The target was a PIN domain nuclease from unclassified Syntrophobacterales.

Target sequence: MIAVDTNILVRYAVKDDRRQTLLATNFLASHQCYVLKTVLLELIWVLSSPLGYQLGRAMVVGRVRHILGLPTVAMEEALQAAQALDWYLGLVQSCRLNQILTNDSGY

Starting nanobody, numbered sequentially along the chain: EVQLVESGGGLVQAGGSLRLFCAASGFTVSDYHMAWLRQAPGKRREWVALILISGNLFYADSVKDRFTISRDNAKNTVSLQMNSLKPEDTAIYFCARMDPYGNILWGQGTQVTVSS

The two are predicted to dock like this:
């Protein structure tokens, strides 16, 4: 099982470079991939940020759910991640998503 | 006081190179996702390059393979190396940071002009 890099997930989700999209698709199809919570947070930020791709929340959640639903992909604490995506889709602020995913109540 | 100050802009001929610098004060650059954006005359501000806290890098298609974002934690700076410059790269370049609440801190911008 391989911890997947954020770059691979962004290329798969955005499909902005045909060659890189094909490489990312093939990687996700041919390996047992593991998505860390930190990687999920980075993916959501890059897709949603006004300093990045600026995708709307519904589009971000749709792309992320598609990735996490792939048969070759496992998610760190999958139930917590699913709850965070439901909350993000229903809310306006990404800071609460970070709190749920990091499991660090001390800050 | 939290602030970003860009420098290194100027006039350069097409095909040339420039390196921009963004000096941060009041916070540590490695604690935030940092971005370069640009605004050409009469156009909307567009993102150019991102460096994440993790060190992962992302580029807009129009600058991919020509521009390189980097971070110097010892100097508390973010840089943009711009190679193979084109007239369409002419813009004011801004450094930016986003806080956890979605507020964006902008620098004042530095002008880059690429002559044909």
């Amino acid at each position: 099982m391989i911890a997947v890099d954020t770059n691979i997930l962004v290329r798969y989700a955005v499909k902005d470079d045909r060659r890189q999209t094909l490489l990312a698709t093939n990687f996700l199809a041919s390996h047992q991939c593991y998505v860390l919570k930190t990687v999920l947070l980075e993916l959501i930020w890059v897709l949603s940020s006004p300093l990045g791709y600026q995708l709307g929340r519904a589009m971000v959640v749709g792309r992320v759910r598609h990735i996490l639903g792939l048969p070759t992909v496992a998610m760190e604490e999958a139930l917590q991640a699913a709850q965070a995506l439901d909350w993000y889709l229903g809310l306006v602020q990404s800071c609460r998503l970070n709190q749920i995913l990091t499991n660090d109540s001390g800050y | 006081e939290v602030q970003l100050v860009e420098s290194g802009g100027g006039l350069v001929q097409a095909g040339g190179s420039l390196r921009l610098f963004c000096a941060a004060s009041g916070f540590t650059v490695s604690d935030y996702h940092m971005a370069w954006l640009r605004q050409a005359p009469g156009k909307r501000r567009e993102w150019v390059a991102l460096i994440l806290i993790s060190g992962n890098l992302f580029y807009a298609d129009s600058v991919k393979d020509r521009f390189t974002i980097s971070r110097d934690n010892a100097k508390n700076t973010v840089s943009l190396q711009m190679n193979s410059l084109k007239p369409e790269d002419t813009a004011i370049y801004f450094c930016a940071r986003m806080d956890p609440y979605g507020n964006i801190l902008w620098g004042q911008g530095t002008q880059v002009t690429v002559s044909s």

All structures and binding outcomes described here were predicted computationally, not measured.

## Trial 1

I104F replaced a CDR3 isoleucine that packed against target Pro50 and Leu51. The predicted result was a large setback. No reliable complex emerged, perhaps because the aromatic ring was too bulky for this contact.

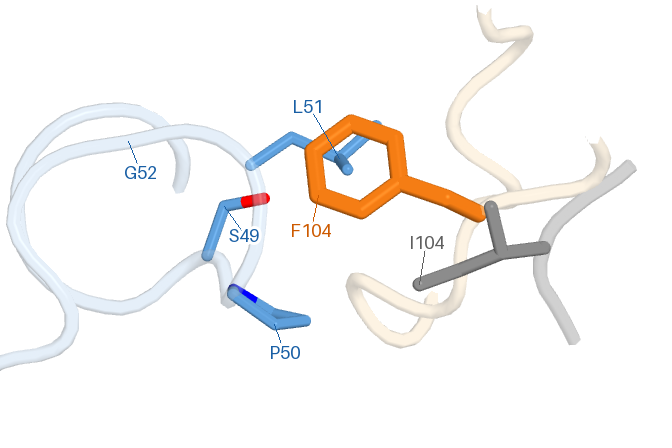
I104F overlaid on the parent pose near target Pro50 and Leu51, with the old side chain gray, the new orange and target residues blue. The close-ups each come from a single predicted structure, whose polar contacts are dashed; the text follows the consensus of the predictions, so the two can differ.

## Trial 2

F58L was examined in CDR2, where the phenylalanine lay against target Thr6, Asn7, Val10 and Val46. Predicted binding was greatly enhanced, and this variant became the parent sequence.

Leucine kept all these contacts except Thr6. Binder Asn56 gained a hydrogen bond to target Thr6, the binder's Tyr59 backbone gained one to target Arg11, and binder Leu50 exchanged target Leu51 for Val46. The smaller side chain may have let CDR2 settle more closely.

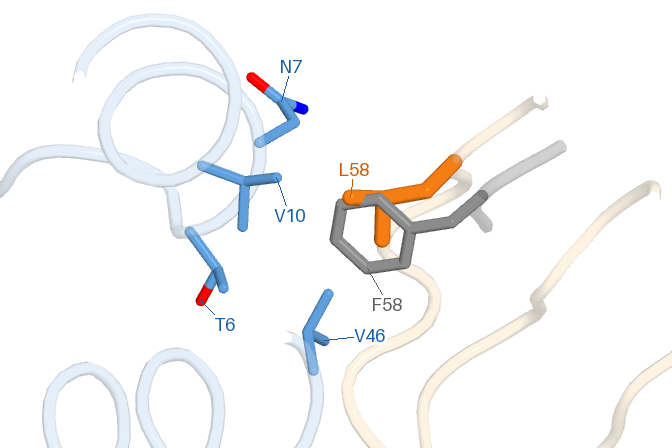
F58L with target Thr6, Asn7, Val10 and Val46.

## Trial 3

L57I altered a CDR2 leucine that only grazed target Asn7. Predicted binding moved in neither direction, and the parent sequence stayed. Isoleucine hydrogen-bonded to target Asn7 through its backbone, an interaction requiring no particular side chain.

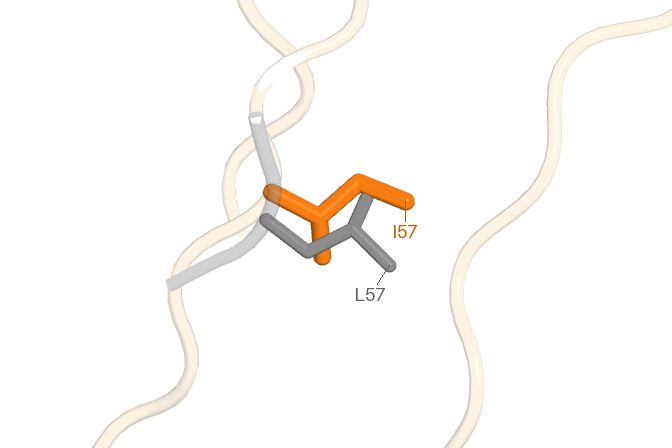
L57I, with no target residue close enough to draw.

## Trial 4

A35Y changed a CDR1 alanine that touched target Leu51. It was a major predicted setback, with no dependable pose. Tyrosine probably filled space that the target's leucine needed.

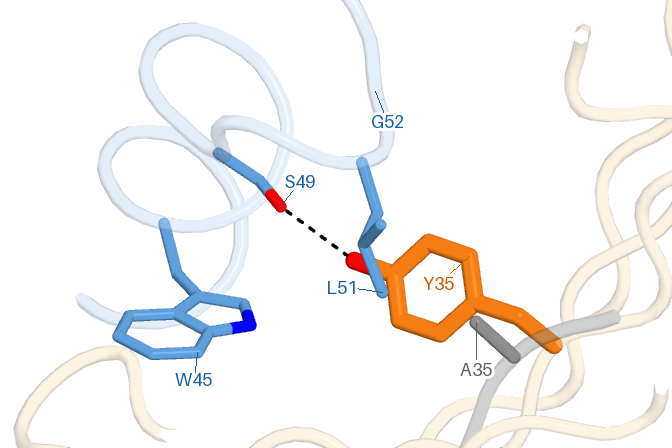
A35Y with target Trp45, Ser49, Leu51 and Gly52.

## Trial 5

N56H was tested in CDR2, where the asparagine hydrogen-bonded to target Thr6. Modelled binding was sharply diminished, and the complex became uncertain. A rigid, largely uncharged ring may have fitted poorly between target Asp5 and Glu42.

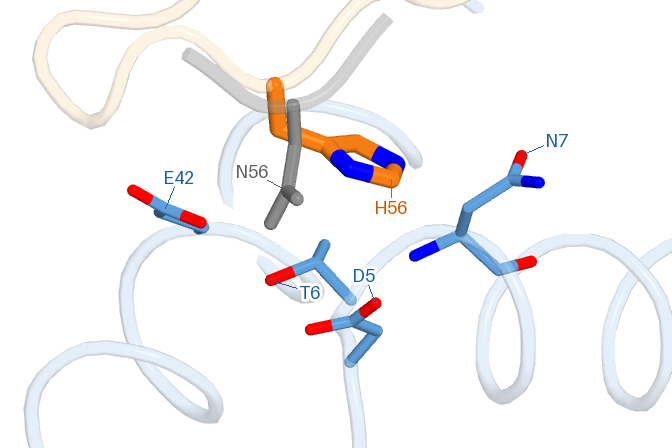
N56H with target Asp5, Thr6, Asn7 and Glu42.

## Trial 6

L52F+L58N replaced two CDR2 leucines: Leu52 rested on target Glu42, Trp45 and Val46, and Leu58 on target Asn7, Val10 and Val46. Predicted binding went steeply downward, leaving no trustworthy pose. Either crowding at 52 or lost hydrophobic packing at 58 could have been responsible.

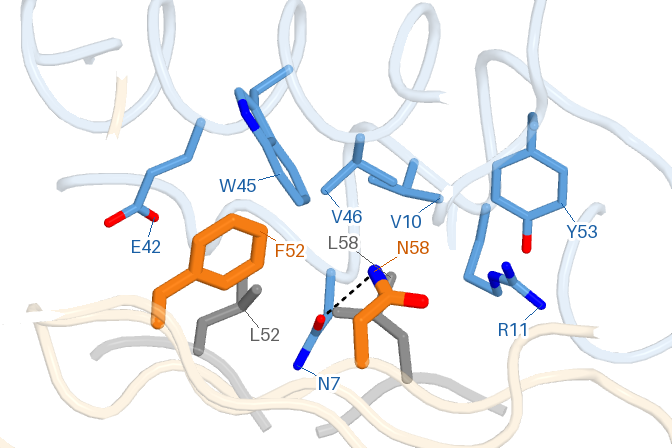
L52F+L58N with target Asn7, Val10, Glu42, Trp45 and Val46.

## Trial 7

R97F exchanged a CDR3 arginine that made only marginal contact with target Leu51. The change was predicted to be neutral and was not kept. Phenylalanine was equally peripheral, which probably explains why such different chemistry mattered so little.

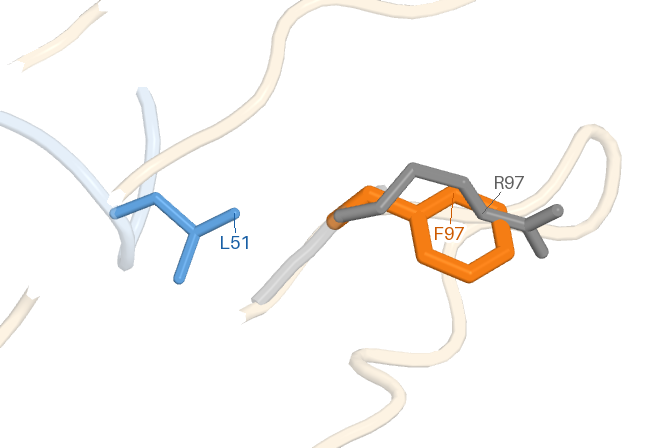
R97F with target Leu51.

## Trial 8

L52H was examined next, at the binder leucine contacting target Glu42, Trp45 and Val46. Expected binding was greatly weakened, and no convincing complex formed. The polar ring was probably a poor substitute for leucine against the target's tryptophan and valine.

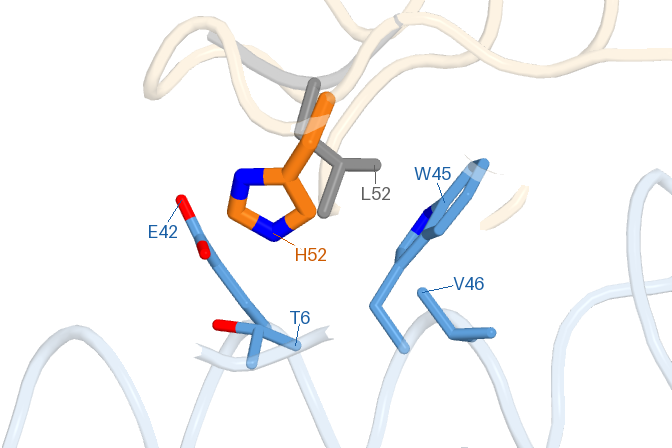
L52H overlaid on the parent pose near target Glu42, Trp45 and Val46.

## Trial 9

S54N+Y59E altered CDR2 Ser54, which hydrogen-bonded to target Glu42, and Tyr59, whose backbone bonded to target Arg11. Predicted binding fell steeply. With no reliable pose, the effect of enlarging the serine could not be separated from that of adding a negative charge.

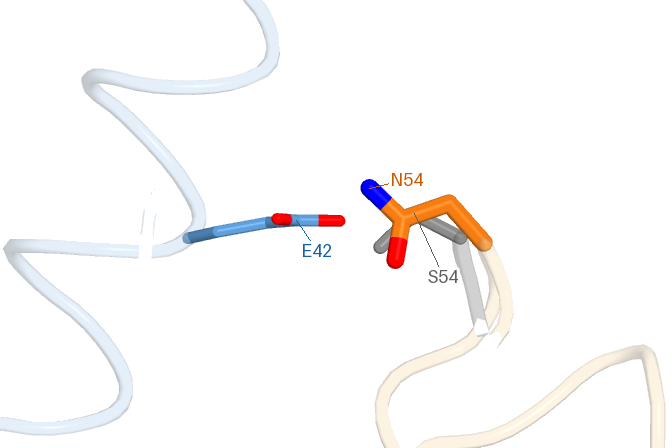
S54N overlaid on the parent pose near target Glu42.

## Trial 10

L52V+I104L changed binder Leu52, against target Glu42, Trp45 and Val46, and binder Ile104, against target Pro50 and Leu51. The pair was a large predicted setback and gave no credible pose. Both replacements were hydrophobic, suggesting that length or branching mattered at one site or both.

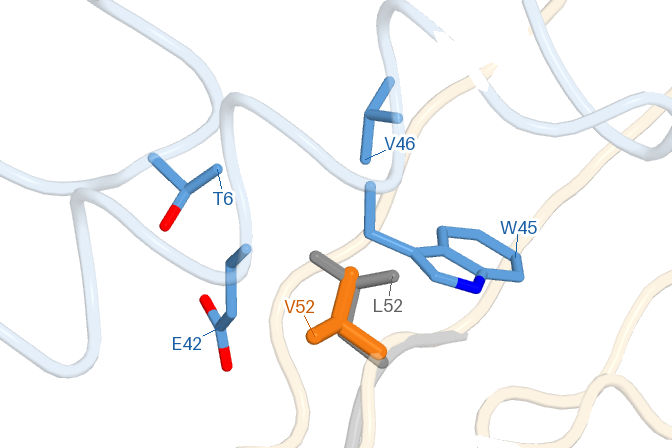
L52V overlaid on the parent pose near target Glu42, Trp45 and Val46.

## Trial 11

N56K+Y59I was tested at binder Asn56, hydrogen-bonded to target Thr6, and binder Tyr59, backbone-bonded to target Arg11. Predicted binding was enhanced, and both edits entered the parent sequence.

Lysine kept the Thr6 bond, packed against target Glu42 and formed salt bridges with target Asp5 and Glu42. Isoleucine preserved the backbone bond, while binder Leu58 lost contact with target Asn7. A flexible, positively charged side chain plausibly suited this acidic patch better than histidine had, although neither edit was tested alone.

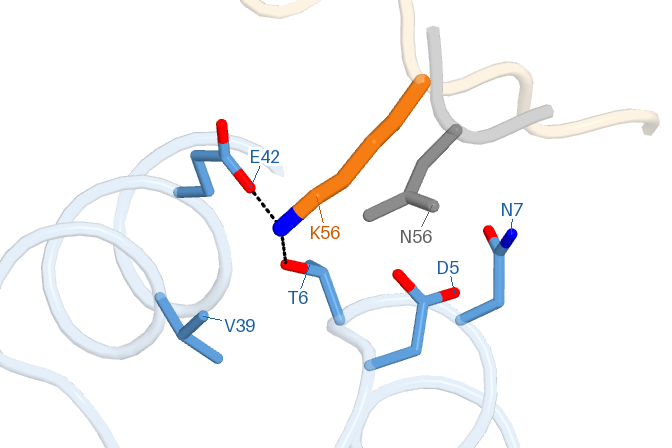
N56K with target Asp5, Thr6, Asn7, Val39 and Glu42.

## Trial 12

I59E+I104Y replaced binder Ile59, backbone-bonded to target Arg11, and binder Ile104, which lay on target Pro50 and Leu51. The predicted direction was sharply downward, with no dependable complex. Tyrosine may have crowded position 104, as phenylalanine apparently had, but glutamate at 59 had also featured in an earlier setback.

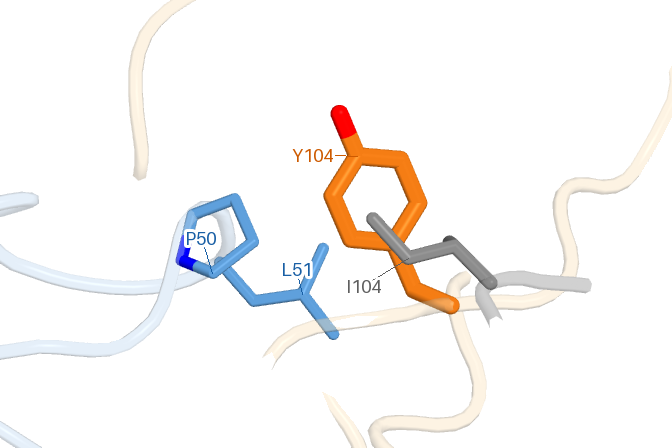
I104Y overlaid on the parent pose near target Pro50 and Leu51.

## Trial 13

S54T added a methyl group to the binder serine that hydrogen-bonded to target Glu42. This was a predicted setback. The bond survived and binder Leu58 regained target Asn7, but binder Leu52 lost target Val46. The added bulk may have shifted the loop unfavorably.

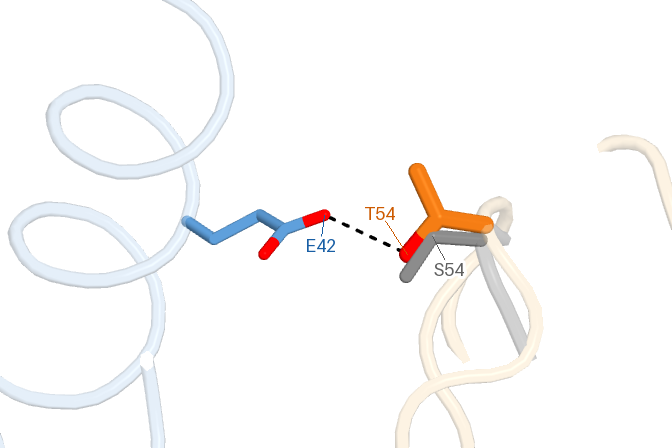
S54T with target Glu42.

## Trial 14

L57T was examined at binder Leu57, whose backbone by then bonded to target Asn7. Predicted binding was essentially unaffected, and the edit was not retained. Threonine kept that bond, and binder Asp61 came against target Asp16. The side chain at 57 again seemed to contribute little.

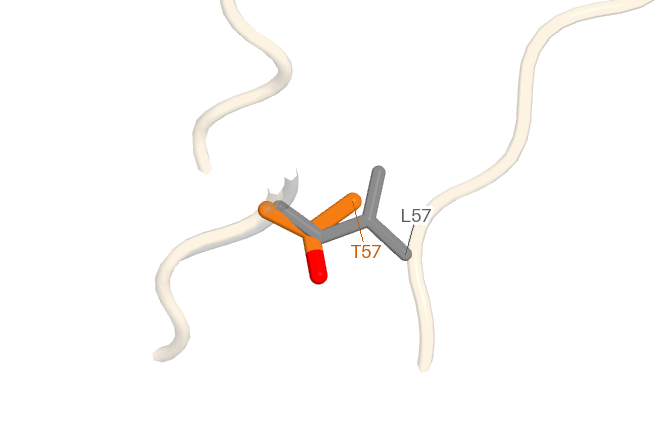
L57T, with no target residue within drawing range.

## Trial 15

M98E replaced a CDR3 methionine that rested on target Pro50. Predicted binding moved upward, and the edit joined the parent sequence.

Glutamate packed against target Trp45 and hydrogen-bonded to both Trp45 and target Ser49. Its carboxylate apparently satisfied polar groups that methionine could not, outweighing the lost proline contact and the separation of binder Leu52 from target Val46.

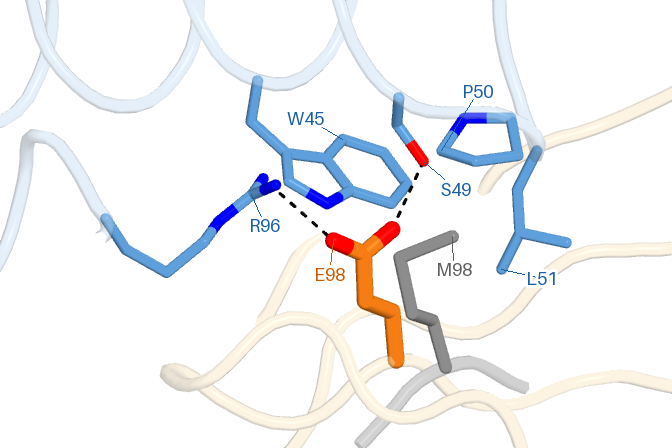
M98E with target Trp45, Ser49, Pro50, Leu51 and Arg96.

## Trial 16

L52N+S54Y changed binder Leu52, against target Glu42 and Trp45, and binder Ser54, hydrogen-bonded to target Glu42. The prediction was a severe setback, without a reliable pose. Lost hydrophobic contact at 52 and excess bulk at 54 were both plausible causes.

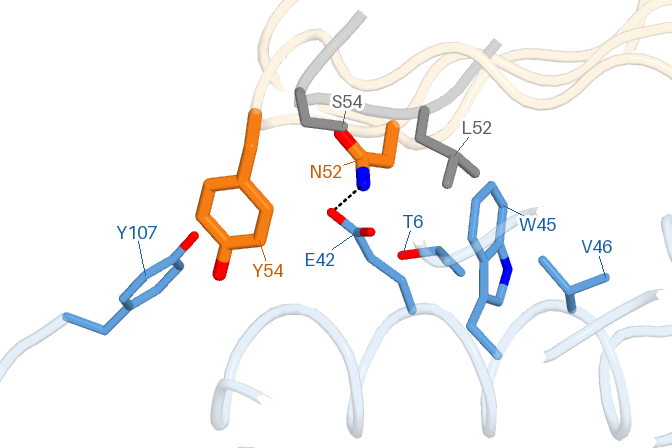
L52N+S54Y with target Thr6, Glu42, Trp45, Val46 and Tyr107.

## Trial 17

L57I was tested on the updated parent sequence, where the leucine's backbone bonded to target Asn7. Modelled binding was about the same, and leucine stayed. The bond persisted and binder Lys56 gained packing against target Glu42, to no evident benefit.

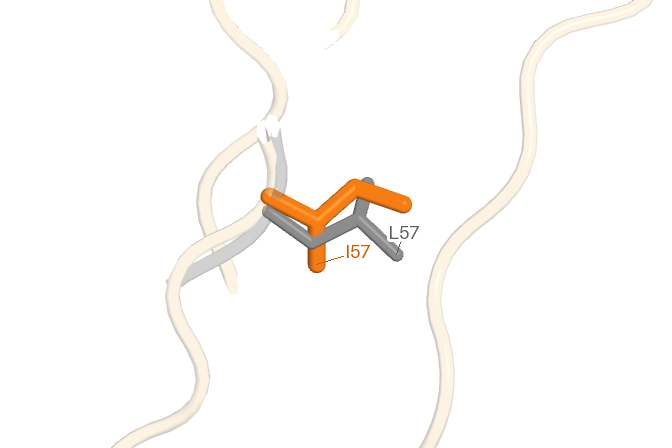
L57I, with no target residue near enough to show.

## Trial 18

S54R placed arginine at the binder serine hydrogen-bonded to target Glu42. Predicted binding declined, and the edit was dropped.

Arginine lay against target Thr38 instead of bonding to Glu42, and binder Tyr101 gained contact with target Cys95. Binder Lys56 lost its hydrogen bond to target Thr6 and its salt bridge with target Glu42. Despite its complementary charge, the long side chain seemed to disrupt the existing polar network.

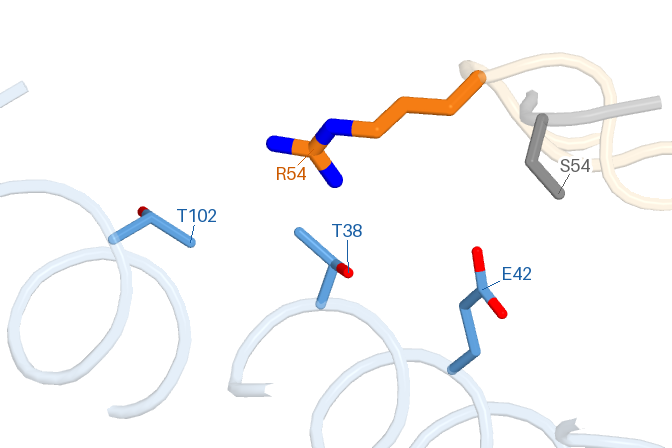
S54R with target Thr38, Glu42 and Thr102.

## The final design and the target's preferences

The best design carried F58L+N56K+Y59I+M98E. It had a confidently modelled interface and was predicted to bind far better than the starting nanobody.

Final sequence: EVQLVESGGGLVQAGGSLRLFCAASGFTVSDYHMAWLRQAPGKRREWVALILISGKLLIADSVKDRFTISRDNAKNTVSLQMNSLKPEDTAIYFCAREDPYGNILWGQGTQVTVSS

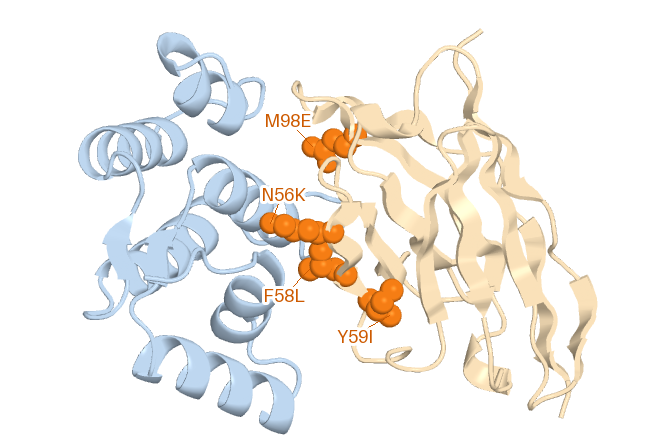
The final complex, with the target pale blue, the binder pale orange and side chains differing from the start as orange spheres.

The predictions favored a close hydrophobic fit around target Leu51, supplied by binder Ala35, Leu37, Trp47, Ala96, Ile104 and Trp106. A small residue at 35 and isoleucine at 104 were preferred to aromatic replacements. Against the target's helices, leucine was favored over phenylalanine at binder position 58, beside target Val10 and Val46. Every variant replacing binder Leu52, beside target Glu42 and Trp45, fared much worse, although only histidine was tested alone.

The favored polar contacts were a small serine at 54 for target Glu42, lysine at 56 for target Asp5, Thr6 and Glu42, and glutamate at 98 for target Trp45 and Ser49. The lysine's benefit was never separated from that of Y59I. Binder positions 57 and 97 tolerated the substitutions tried. The predictions argued against added bulk at 35, 54 and 104, histidine at 52 or 56 and, less certainly, glutamate at 59.